Reshaping a minibinder against a DUF3024 domain

A glycine ends the chain of the DUF3024 domain-containing protein from Halopseudomonas sabulinigri. With no side chain, it offers a partner only backbone, and it lay within the site covered by a 71-residue helical minibinder. Every structure and outcome here came from computation, and none was measured in a lab.

The target sequence: MAFSEFEIKQIERAAAAFLEVRRPPAGVRHQVDLQVRINEQSIEVIELRPHHSDLSKAVESPTAKAEYVDQGQGWRVYWMPSDLEWHVYEPQPEVQSIEAFFTLVNADENACFFG

The starting binder: MSELLEYLYERFLRTKEKFKKSGDPELIEMSKDRAYRAFSQREDVFKKEGSDSDKFKEFLELLKEFFARIL

Predicted starting complex, target first:
């Protein structure tokens, strides 16, 4: 299921506010940066850095994901530990809005999204 | 120390402070694993951006102590 145009605008506004707070300082962004990706049914927070052998390429390091649960049941939250697989974020596995997801990720109270 | 290393050092200090606040062993293990992932992904930066500054040496010593205690 794809997000509606209204939902995309809501997500983009929330993501922009999150990035305003969380992006690295401008002086380092070409070496490490942060972006939000909107997929068909999920929203990912992704850290970017340049590829070591080809500076025109970026290496993606996913850090957090919110997967939309159909029929208004909210968002399931994932984190990515060292096995490089998405795991349910057990301290708070669901949130009720995308704004709550970004608040949770920004706070990072358990140091699981940013290390 | 470069601006990139300053940014990573400040980020590590915030992570370390959160470990000190947690009393839940399961949450500590999650945080340790995430920190290990972050360190592994930045190893090349540490090798390339290496410096003799006192602040960089302190950063490396804190990382070594951090991983020795939690691994």
């Amino acid at each position: 299921m794809a997000f509606s145009e209204f939902e995309i605008k809501q997500i983009e506004r929330a993501a922009a506010a999150f990035l305003e707070v969380r992006r690295p300082p401008a002086g380092v962004r070409h070496q490490v940066d942060l972006q939000v990706r909107i997929n068909e049914q999920s929203i990912e927070v992704i850290e970017l850095r340049p590829h070591h052998s080809d500076l025109s390429k970026a290496v993606e390091s996913p850090t957090a994901k919110a997967e939309y649960v159909d029929q208004g049941q909210g968002w399931r939250v994932y984190w990515m530990p060292s096995d490089l697989e998405w795991h349910v974020y057990e301290p708070q596995p669901e949130v009720q809005s995308i704004e709550a997801f970004f608040t949770l990720v920004n706070a990072d109270e358990n140091a699981c999204f940013f290390g | 120390m470069s601006e990139l290393l300053e940014y990573l050092y400040e980020r590590f200090l915030r992570t370390k402070e959160k470990f000190k606040k947690s009393g839940d062993p399961e949450l500590i293990e999650m945080s340790k694993d995430r920190a290990y992932r972050a360190f592994s992904q930045r190893e090349d930066v540490f090798k390339k951006e290496g410096s003799d500054s006192d602040k960089f040496k302190e950063f490396l010593e804190l990382l070594k102590e951090f991983f020795a205690r939690i691994l």

The binder's first helix lay against the target's Pro24, Pro25 and Val32, while its second ran past Trp79 to Leu84 and the chain's final stretch. Arg11 in the first helix and Arg42 in the second both hydrogen-bonded to that terminal glycine, Gly115. Each variant made one replacement in the current lead, the best design up to that point.

The first variant modeled glutamine in place of Arg37, which appeared to leave binding unaffected. Arginine had hydrogen-bonded to the target backbone at Pro62 and Met80. The shorter glutamine kept the Met80 bond and a contact with Ser82, suggesting that arginine's extra reach was dispensable. The starting design remained the lead.

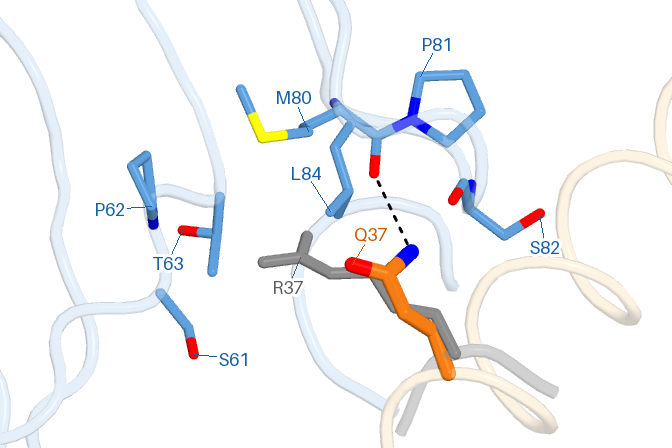
Glutamine in place of Arg37 near the target's Pro62, Met80 and Ser82, with the old side chain gray, the new one orange and target residues blue. Each close-up shows one of several predicted models, with close polar atoms joined by dashes; the text counts only contacts that most of the models share.

Leucine in place of Glu3 left predicted binding essentially unchanged and was not kept. Glutamate had rested against the target's Gly27 and Val28, which leucine only grazed. A greasier side chain seemed to gain little so near the binder's tip.

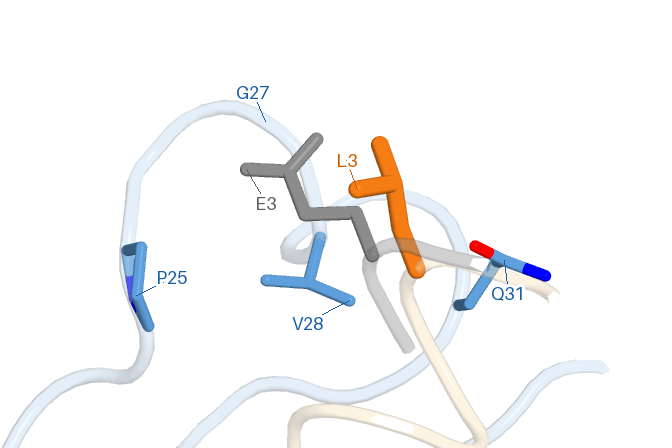
Leucine in place of Glu3, beside the target's Gly27 and Val28.

With tyrosine in place of Leu8, predicted affinity rose. Leucine had made no consistent contact with the target, whereas tyrosine brushed Val32, Glu47 and Arg49. A ring tipped with a hydroxyl may suit that mix of oily and charged neighbors, though such light contacts hardly explain the gain. This variant became the current lead.

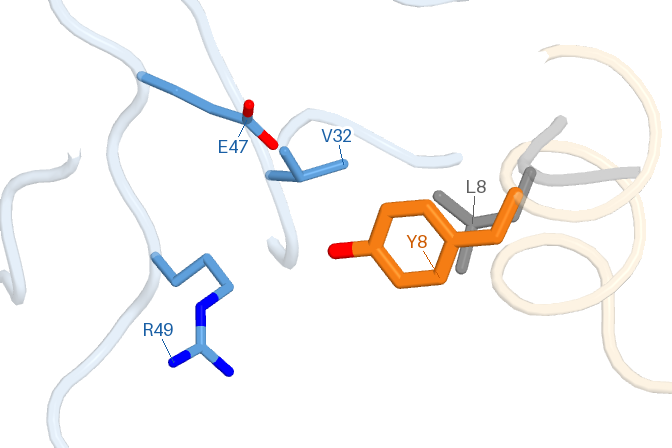
Tyrosine in place of Leu8, with the target's Val32, Glu47 and Arg49.

Leucine in place of Tyr7 was predicted to reduce affinity. Tyrosine had nestled against the target's Pro24, Pro25 and Val32, but leucine merely skimmed them, and the binder's Arg11 lost its bond to Gly115. Aromatic rings stack well on prolines, which probably explains the preference. Tyr7 stayed.

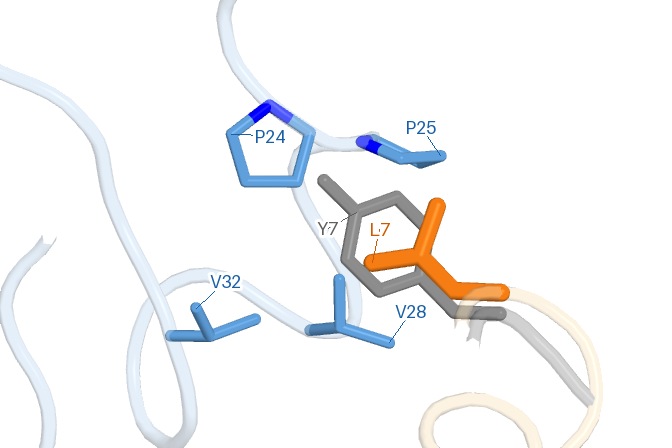
Leucine in place of Tyr7, facing the target's Pro24, Pro25, Val28 and Val32.

Carrying isoleucine in place of Arg42, the modeled complex appeared far less stable than the current lead. Isoleucine could not reproduce arginine's hydrogen bond to Gly115 and made no lasting target contact. The binder's Ala38 also lost touch with Gly115, and its Arg11 switched to the backbone of Phe114. The hold on the target's tail seemed to depend on Arg42, which was retained.

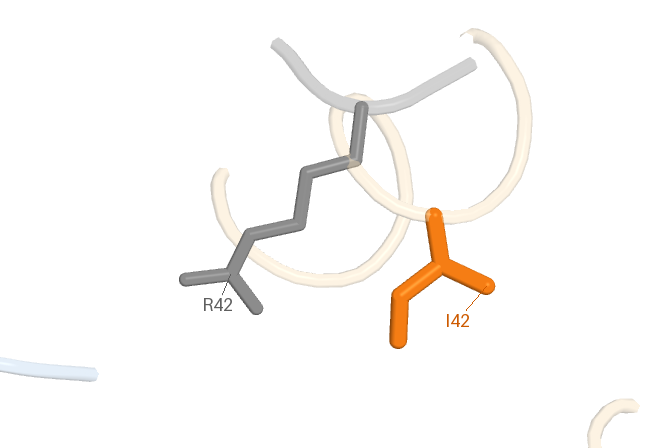
Isoleucine in place of Arg42, with the old binder overlaid on the new pose and no target residue near enough to draw.

Glutamine in place of Arg37 was modeled again, now alongside Tyr8, and it appeared to enhance binding. As before, glutamine kept the Met80 bond and the Ser82 contact while giving up Pro62 and Leu84. Elsewhere, the binder's Ser31 gained a hydrogen bond to the backbone of the target's Asn110, though other contacts were lost. These shifts did not clearly explain the different outcome, but a replacement's value can depend on its background. Gln37 joined Tyr8 in the current lead.

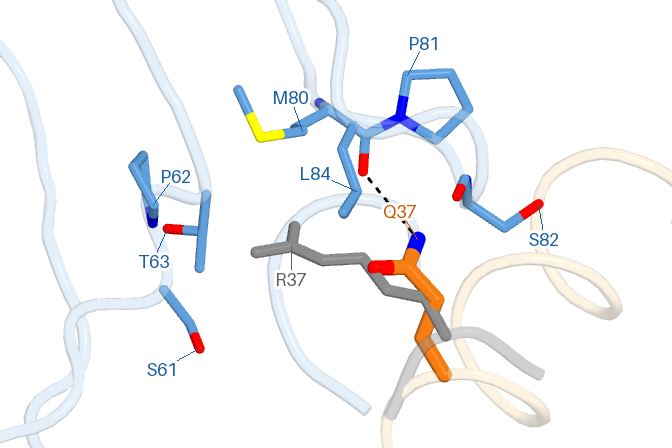
Glutamine in place of Arg37 in the Tyr8 binder, near the target's Pro62, Met80, Ser82 and Leu84.

Leucine in place of Gln37 weakened predicted binding. It lay against the target's Ser82 and Leu84 but had no way to hydrogen-bond to Met80. Arginine and glutamine had both made that bond, so a polar tip probably mattered more here than oily contact. Glutamine stayed.

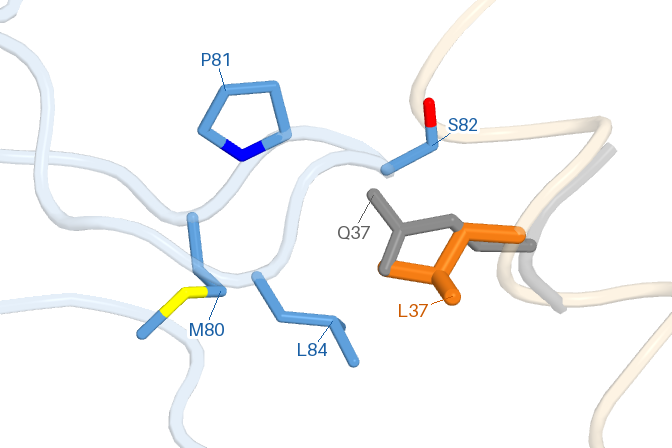
Leucine in place of Gln37, beside the target's Met80, Ser82 and Leu84.

When valine went in for Ala38, predicted affinity fell sharply. Alanine had sat snugly against the target's Gly115, while the larger valine only brushed it and Phe114. The binder's Arg11 again traded its Gly115 bond for one to Phe114. The branched side chain likely nudged the tail out of position, and it was dropped.

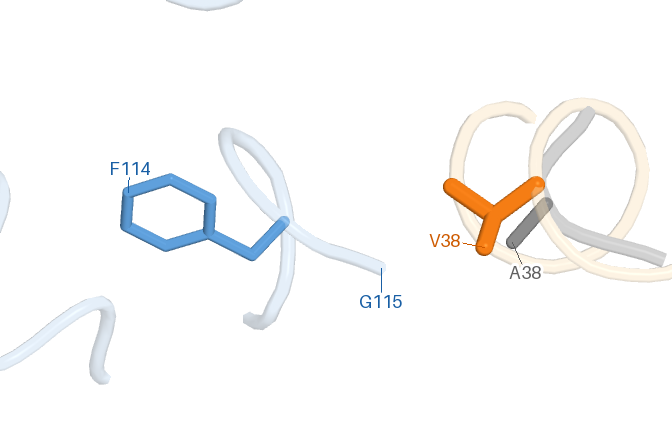
Valine in place of Ala38, next to the target's Phe114 and Gly115.

Lysine in place of Leu27 was neutral for predicted affinity and was not adopted. Both residues leaned on the target's Pro91 and Asn110, so lysine's hydrocarbon stem could apparently stand in for leucine.

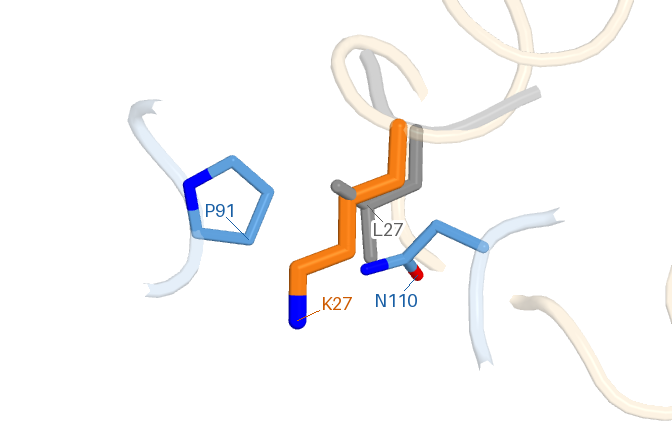
Lysine in place of Leu27, with the target's Pro91 and Asn110.

With alanine in place of Thr15, the modeled complex looked about as stable as the current lead. Threonine had lightly touched the target's Ala111, Phe114 and Gly115. Alanine settled against Gly115, while the binder's Ser31 lost its bond to Asn110. Either small residue seemed acceptable, and threonine remained.

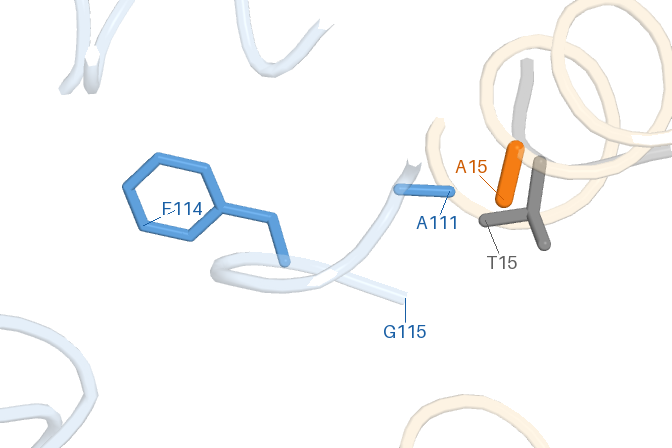
Alanine in place of Thr15, near the target's Ala111, Phe114 and Gly115.

The next variant modeled phenylalanine in place of Asp33, which appeared to impair binding. Aspartate had touched the target's Pro81 and hydrogen-bonded to both the backbone and side chain of Ser82. The ring still met Ser82 but made neither bond, and the binder's Met30 came away from Tyr89, Pro91 and Cys112. Its bulk may have unseated this part of the helix, and it was set aside.

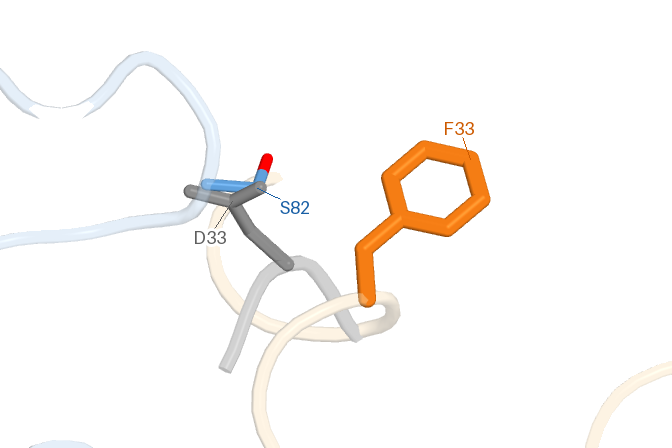
Phenylalanine in place of Asp33 beside the target's Ser82, with the old binder overlaid on the new pose.

Glutamate in place of Asp33 weakened predicted binding. It preserved aspartate's contacts, including the Ser82 hydrogen bonds, but the binder's Gln37 lost its bond to Met80. Together with phenylalanine, this suggested that size mattered here, and that even an extra methylene could disturb a neighbor. Asp33 stayed.

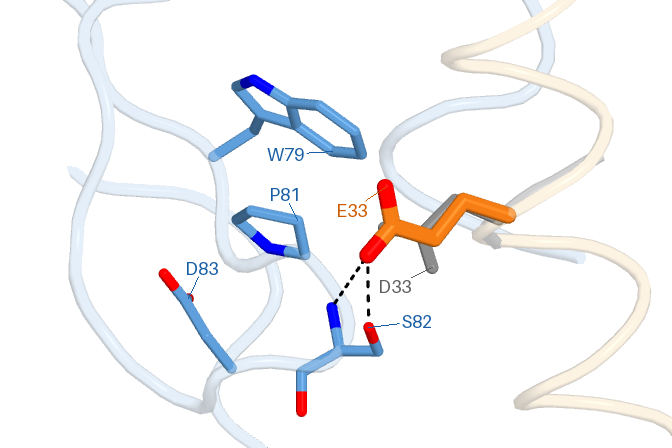
Glutamate in place of Asp33, with the target's Trp79, Pro81, Ser82 and Asp83.

With tyrosine in place of Gln41, predicted affinity fell, so glutamine was kept. Both side chains rested against the target's Arg49. Although aromatic rings often pair well with arginine, that brought no benefit here, and the contacts did not explain the decline.

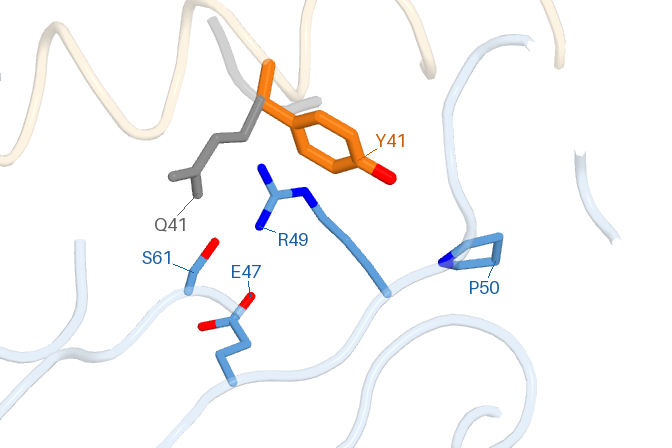
Tyrosine in place of Gln41, near the target's Glu47, Arg49 and Ser61.

Alanine in place of Arg14 was predicted to be neutral for affinity. Neither residue made a persistent target contact, and removing a positive charge near the target's Arg22 brought no evident reward. The current lead stood.

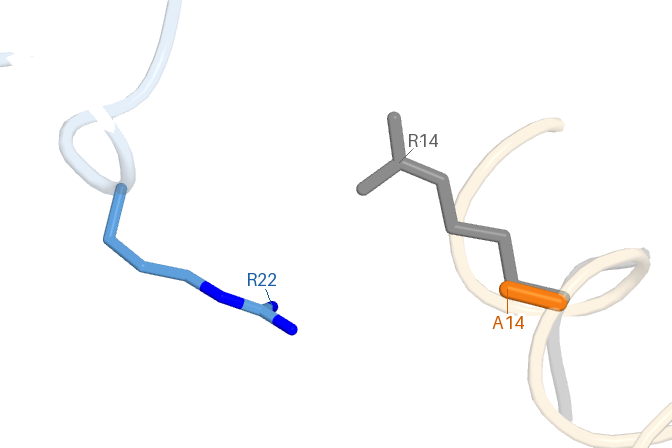
Alanine in place of Arg14, with the target's Arg22.

Carrying lysine in place of Tyr7, the complex appeared far less stable in the prediction. Where tyrosine had covered the target's Pro24, Pro25 and Val32, this variant could not be placed reliably, so its contacts were unknown. A flexible, charged chain was presumably an even poorer substitute for the ring than leucine, and it was discarded.

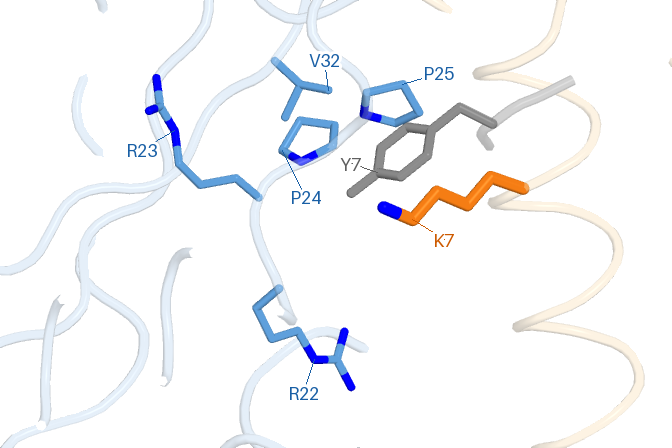
Lysine in place of Tyr7, with the target's Arg22, Pro24, Pro25 and Val32.

Isoleucine in place of Ser31 appeared to enhance binding in the model. Serine had hydrogen-bonded to the backbone of the target's Asn110, and isoleucine pressed against that residue instead. The binder's Thr15 drew closer to Ala111, while its Arg34 lost contact with Ala111 and Phe114. Nonpolar packing seemed to be worth more here than serine's bond, and the replacement was kept.

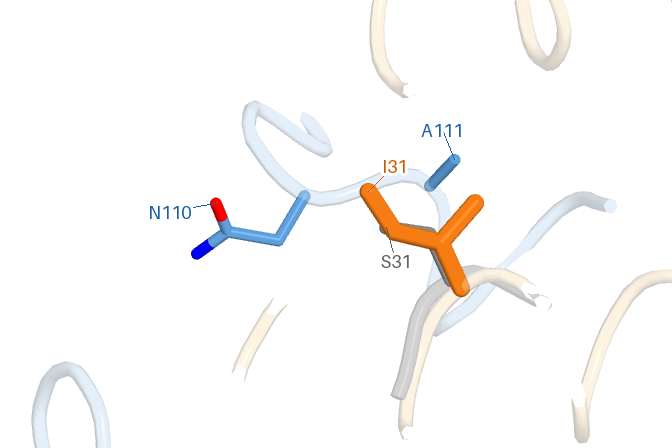
Isoleucine in place of Ser31, beside the target's Asn110 and Ala111.

That variant, combining Tyr8, Ile31 and Gln37, was the best design overall. Its predicted binding was far better than that of the starting binder, and its interface was modeled with confidence.

The final binder: MSELLEYYYERFLRTKEKFKKSGDPELIEMIKDRAYQAFSQREDVFKKEGSDSDKFKEFLELLKEFFARIL

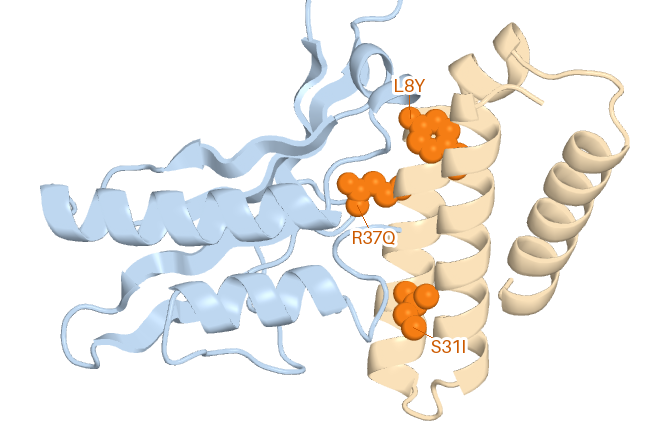
The whole final complex, with the target pale blue, the binder pale orange and the side chains that differ from the start as orange spheres.

For this target, the predictions favored a binder that cradled Gly115 with hydrogen bonds from Arg11 and Arg42 and a small alanine at position 38. They favored an aromatic ring at position 7 over the target's prolines, a short aspartate at 33 for Ser82, and a polar tip at 37, preferably glutamine, for the Met80 backbone. Tyrosine at 8 and isoleucine at 31 added to predicted binding. The binder's Met30 against Trp79 and Tyr89, and its Arg11 salt bridge to Glu47, were also part of the final interface, though neither residue was varied.

Binder positions 3, 14, 15 and 27 tolerated the replacements tried. The predictions argued against losing the ring at 7, adding bulk at 33 or 38, putting tyrosine at 41, and trading the hydrogen-bonding side chains at 37 or 42 for greasy ones.